# Nanobody substitutions against a pyridoxamine 5'-phosphate oxidase family protein

The target is a bacterial pyridoxamine 5'-phosphate oxidase family protein.

Target sequence: MSGTSIWEGGRIVELDPEECWQLLATRAVGRIAWSAADGQTVIPVNFTAADGAVWVRTTAYSTMAREGDGRAVAFEVDDLDDFTRSGWSVLVRGTARLVYPTEDRPEAWTAPDTWPAGPRTLDLVVEATRVTGRRLLPS

Starting nanobody, numbered sequentially along the chain: QLQLVESGGGLVQAGGSMRLSCAASGSIEYARMGWHRQAPGKQRELVAAIFGKKITYDDSVKGRFTISRDNTKNTVYLQMNSLKVEDTAVYYCARIFSASPSPNYWGQGTQVTVSS

Modelled complex:
Amino acid sequence: MSGTSIWEGGRIVELDPEECWQLLATRAVGRIAWSAADGQTVIPVNFTAADGAVWVRTTAYSTMAREGDGRAVAFEVDDLDDFTRSGWSVLVRGTARLVYPTEDRPEAWTAPDTWPAGPRTLDLVVEATRVTGRRLLPS
Amino acid sequence: QLQLVESGGGLVQAGGSMRLSCAASGSIEYARMGWHRQAPGKQRELVAAIFGKKITYDDSVKGRFTISRDNTKNTVYLQMNSLKVEDTAVYYCARIFSASPSPNYWGQGTQVTVSS
């Protein structure tokens, strides 16, 4: 989906998916959104983007982990300048899945000092099904 | 969970061609997808991978094999030309997570046998 609007004194340009993934890789904080039991919920999270997926570190007791697993989610990242009214935003739509530490250990990733009695962390993975983005150009 | 089903394998004479297909149960447009193979007595090895416009081949198949995909059919293909007896293996389709602690998703595999 692409298009340009020039009616508000600036331009909005749609980004192609490869550029969207490139922009995601330049940031470390985004927002994950889902339909929670008590309404639509959005929270800020640290993330890593790679291979068509977004990775979020969380804990087993978090609302995000309890409600997000197996669900459709939206993930948004932006870099907007309020003064210039310009920047970009990227929206990832996908399905969230929990990944427990003992399921997946890539050969290059070694963390030998993790103990069962320590903090219990999980990854929540958003596997993208659609990626869209927009660039706001200054007027 | 994404499910992958391979098809198109079988018996072929050396020098022949074959196309493998991998049907996915969901969208693969924004995923890193690949083909791996496992010959008898050997470890599973990457043959080819595709992510967006980026394509990677193992040196042993470069110039002979072509990976492609059809996002509207959620299908990945491996076109294999100039087949050699050494290409005999079970070929697996995979959803690849190369940079993070996540399992690859694997298909059940399809046998390719190249006779001399």

All structures and outcomes here are computed predictions, not measurements.

## CDR3 and its surroundings

How is predicted binding affected by F97E? Negatively. In the starting design, which is the first baseline, F97 of the binder's CDR3 loop rests against target A53, W55 and E127. The mutant has no reliably modelled binding position. Glutamate removes an aromatic ring from beside W55 and brings a negative charge toward E127, and either could explain the loss.

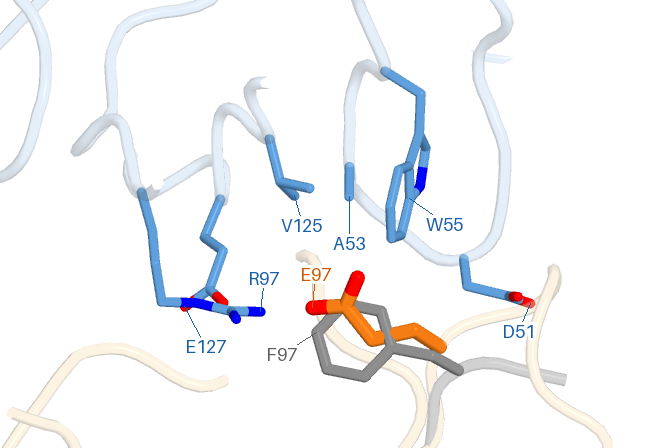
F97E overlaid on the baseline pose near target A53, W55 and E127, with the old side chain gray, the new one orange and target residues blue. In every panel, a dashed line is a polar contact in that particular model; a bond that most other predictions lack is treated as absent in the text.

Would ordering F97Q+S98L give me a better binder than the baseline? No, a worse one is predicted. Binder S98 hydrogen-bonds to target D51 through both backbone and side chain. Leucine has no hydroxyl to offer, and glutamine lacks the ring that F97 lays against target W55. The mutant cannot be placed with confidence, and the effects of the two substitutions cannot be separated.

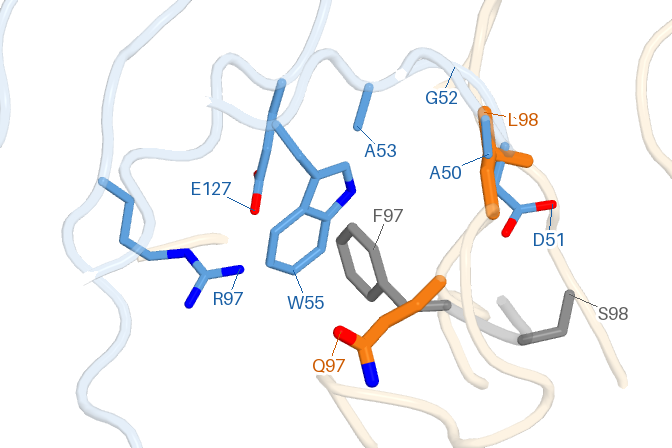
F97Q+S98L overlaid on the baseline pose, with target D51, A53, W55 and E127.

How does P101L rate as a change to predicted binding? Harmful, most likely. Binder P101, in CDR3, lies against target D104, and with leucine the arrangement of the complex becomes uncertain. Proline restricts the backbone, so it may hold this part of the loop in a shape that fits the target.

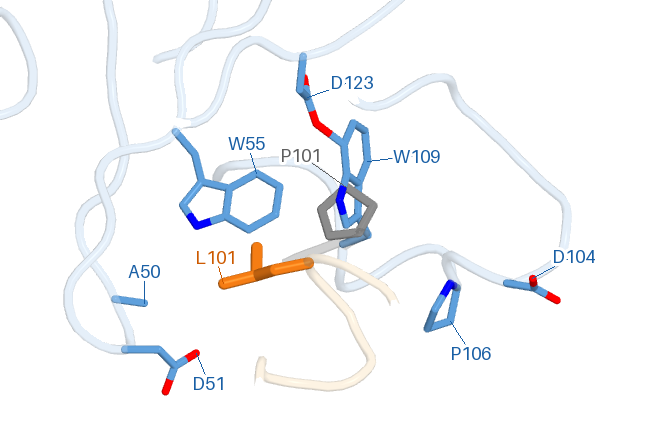
P101L with target W55, D104 and P106.

Does R95Y+F97I make the nanobody less effective at binding? Yes, according to the prediction, which yields no dependable pose. In the baseline, CDR3 residue R95 hydrogen-bonds to the backbone of target D51. Tyrosine has a different reach and no positive charge, while isoleucine keeps position 97 hydrophobic but offers target W55 no flat ring. Either substitution could be responsible.

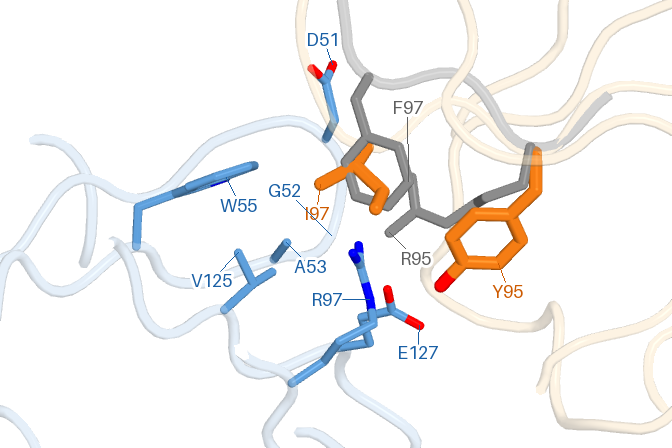
R95Y+F97I overlaid on the baseline pose, with target D51, G52, A53 and W55.

What does S27R+I96G do to predicted binding? It weakens it. Binder S27 in CDR1 only grazes target T129, and I96 in CDR3 hardly meets target D51, so these contacts do not explain why the mutant lacks a clear pose. Glycine might loosen CDR3, or arginine might be hard to accommodate.

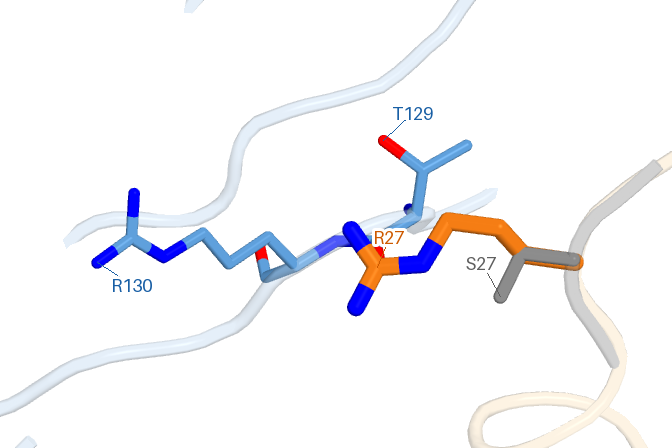
S27R overlaid on the baseline pose, beside target T129 and R130.

Would I get a better binder by ordering F97N? No, it is expected to be worse. Asparagine is small, polar and neutral, and the packing against target A53, W55 and E127 gives way to an uncertain placement. Since no charge is added, losing the large hydrophobic ring appears to be damaging in itself.

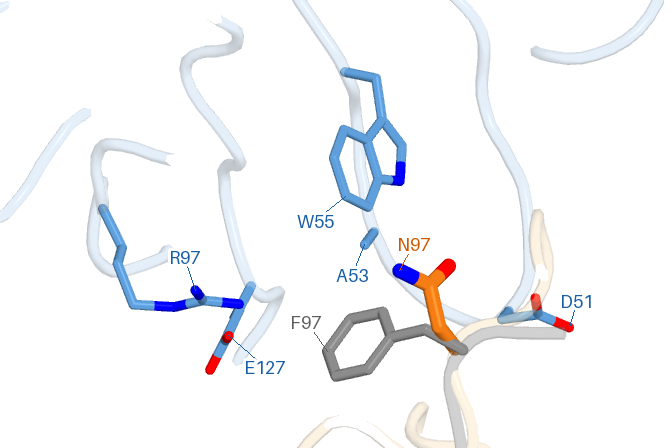
F97N overlaid on the baseline pose, with target A53, W55 and E127.

How should R95K be rated for predicted binding? Probably harmful. Lysine keeps the positive charge, yet the mutant finds no convincing position on the target. The hydrogen bond from binder R95 to the backbone of target D51 may depend on arginine's longer reach and broad guanidinium group.

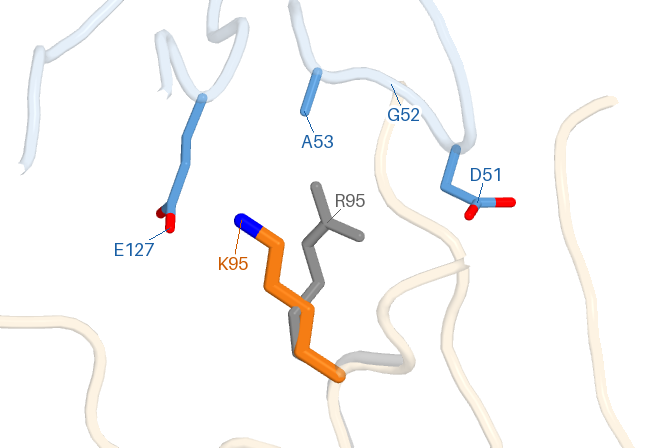
R95K overlaid on the baseline pose, with target D51, G52 and E127.

Does A99D leave the binder less able to bind? Yes, it is predicted to be less effective. Binder A99 in CDR3 only brushes target D51, and with aspartate there the complex is no longer modelled reliably. Little contact is there to lose, so repulsion between the new carboxylate and D51 is a plausible cause.

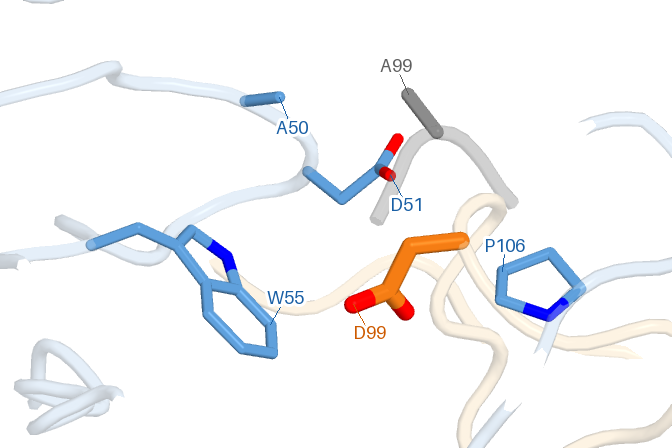
A99D overlaid on the baseline pose, with target A50, D51, W55 and P106.

How does predicted binding respond to Y105E? Negatively. Binder Y105, at the end of CDR3, lies against target R97 and E127 and hydrogen-bonds to both. Glutamate could in principle pair with the arginine, but no trustworthy pose emerges. This oppositely charged pair seems better served by a neutral ring with a hydroxyl than by another acid.

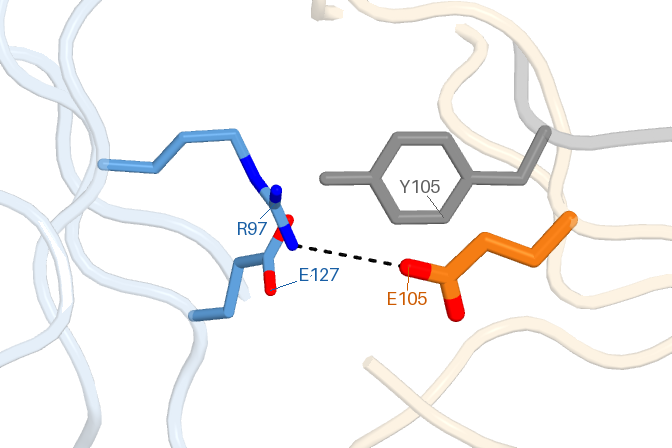
Y105E beside target R97 and E127.

Would ordering F97D get me a stronger binder? No, the prediction is for a weaker one, with its position on the target unresolved. Like glutamate and asparagine, aspartate probably cannot replace the ring's packing against target A53, W55 and E127. The starting design remains the baseline.

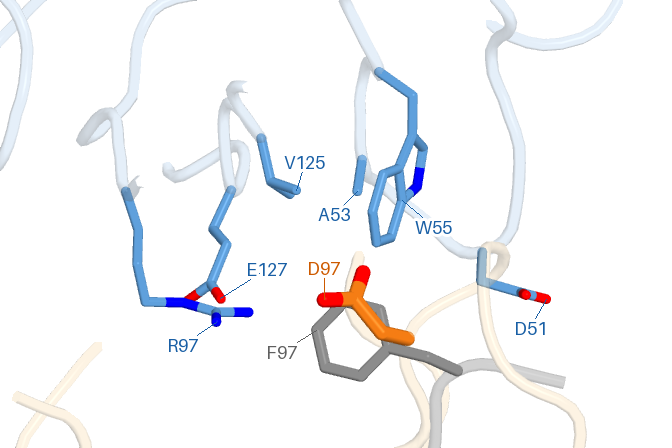
F97D overlaid on the baseline pose, with target A53, W55 and E127.

## CDR3 beside target R97 and D104

How does P103L rate as a change to predicted binding? Beneficial, most likely, and by a large margin. Binder P103 has no steady contact with the target. Leucine settles against target W55 and R97, and its backbone hydrogen-bonds to that arginine. Elsewhere, binder Y30 gains contact with target A128, binder R95 bonds to the backbone of target G52, and binder S102 meets target D104.

Gains this widespread suggest that the whole nanobody seats better. Proline limits the shapes a loop can take, so its removal may matter as much as the leucine that replaces it. P103L joins the baseline.

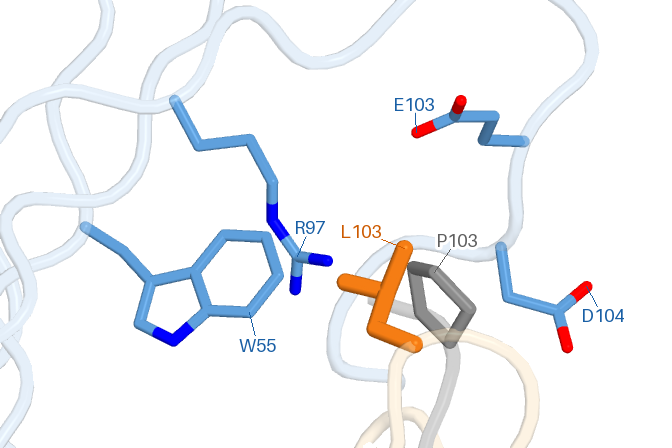
P103L with target W55, R97 and D104.

Does S102Y render the binder less effective? No, it is predicted to be about equally effective. Binder S102 touches target D104 and hydrogen-bonds to it. Tyrosine bonds to the backbone of D104 instead and spreads along target D104, R105 and P106. The wider contact with this loop may merely offset the loss of serine's bond. The baseline keeps S102.

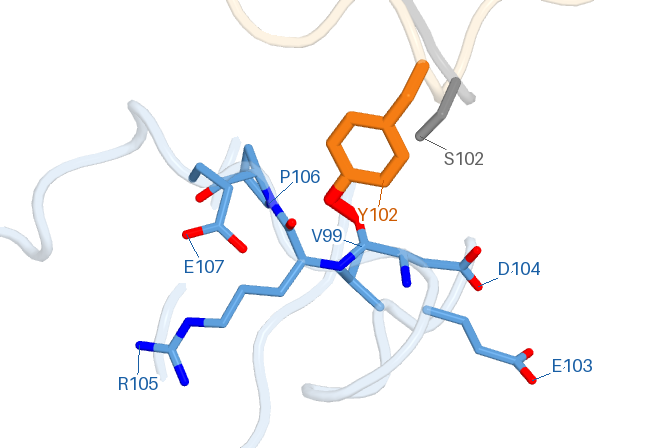
S102Y with target D104, R105 and P106.

## CDR2 and the helix at target P17 and E18

How is predicted binding affected by G52L? Positively. Binder G52 in CDR2 has no side chain and makes no lasting contact, whereas leucine reaches P17 and E18 in a target helix. The proline ring and the methylene groups of glutamate offer nonpolar surface, and covering it probably accounts for the gain. G52L is carried forward with P103L.

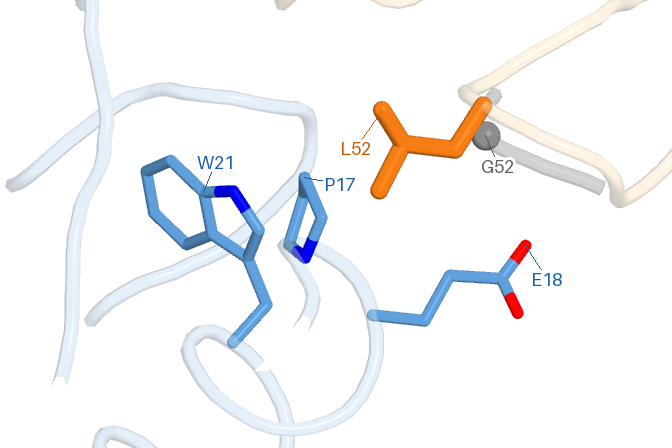
G52L with target P17, E18 and W21.

Would ordering L52I+Y105D give me a better binder than I have now? No, a worse one is expected. Isoleucine keeps the contact with target P17 but loses E18, and neighbouring binder K53 loses its packing and backbone hydrogen bond to E18 too. Aspartate at binder position 105 gives up tyrosine's contacts with target R97 and E127. Both patches suffer, so neither substitution can take the blame alone, and neither is kept.

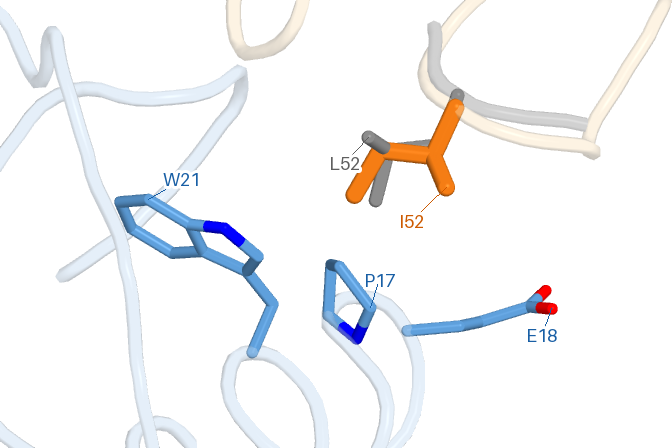
L52I with target P17, E18 and W21.

## The surface around target D51 and W55

How should A99L be rated for predicted binding? Probably beneficial. In the current baseline, binder A99 touches target P106. Leucine keeps that contact and extends to target A50 and W55. Binder S100 also gains a hydrogen bond to W55, while binder L103 loses its contact with that residue. This nonpolar patch appears to suit a larger hydrophobic side chain, which also fits the poor result with aspartate. A99L enters the baseline.

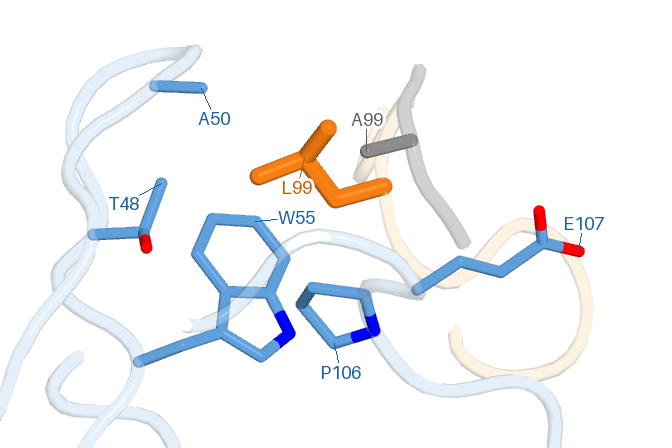
A99L with target T48, A50, W55 and P106.

Does R32K+L103S make the nanobody less effective at binding? No, it is predicted to be more effective. In CDR1, lysine preserves arginine's packing, salt bridge and backbone-to-backbone hydrogen bond with target D51. Serine gives up leucine's packing against target R97 and V99, along with the backbone bond to R97, and only skims the surface. Binder S102 gains a hydrogen bond to target D104, but binder F97 loses contact with target V125, and binder S100 loses its bond to target W55.

These contacts do not readily explain the improvement, and neither substitution is tested alone. The result does suggest that the earlier gain at position 103 owes much to removing proline. Both substitutions are kept.

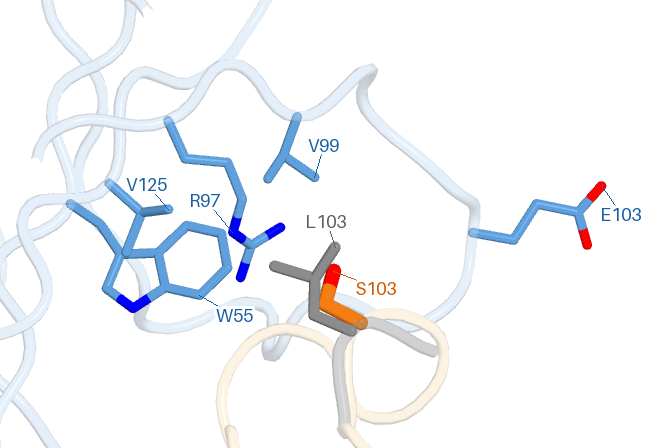
L103S with target W55, R97 and V99.

## The whole interface

The best design is R32K+G52L+A99L+P103S relative to the start. It is predicted to bind far better than the starting nanobody, and its interface is modelled with confidence.

Final sequence: QLQLVESGGGLVQAGGSMRLSCAASGSIEYAKMGWHRQAPGKQRELVAAIFLKKITYDDSVKGRFTISRDNTKNTVYLQMNSLKVEDTAVYYCARIFSLSPSSNYWGQGTQVTVSS

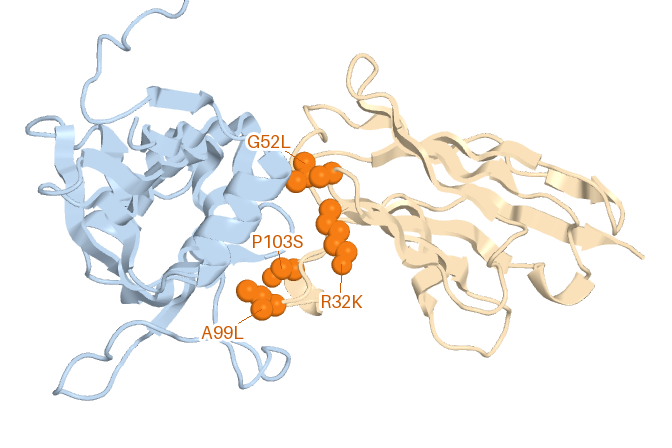
The final complex, with the target pale blue, the binder pale orange and the side chains that differ from the start as orange spheres.

What does this target want from a binder? Around target D51 and G52, the predictions favor positive charge and hydrogen-bond donors. Binder K32 supplies a salt bridge, as arginine also can, while S98 bonds to D51 and R95 bonds to the target backbone. Around target W55 they favor hydrophobic side chains, namely phenylalanine at binder position 97 and leucine at 99. Tyrosine at 105 suits the target's R97 and E127.

At the target helix, leucine is favored at binder position 52, beside K53. Binder Y30 covers target P17 and A128 through V131, and binder F51 covers target W21, D51 and G52, although neither aromatic residue is tested by substitution. Within CDR3, the predictions favor keeping proline at 101 and replacing it at 103, while a tyrosine at 102 brings no clear benefit.

The substitutions to avoid, on these predictions, are acids at binder positions 97, 99 and 105, a small polar residue in place of F97, and lysine in place of R95.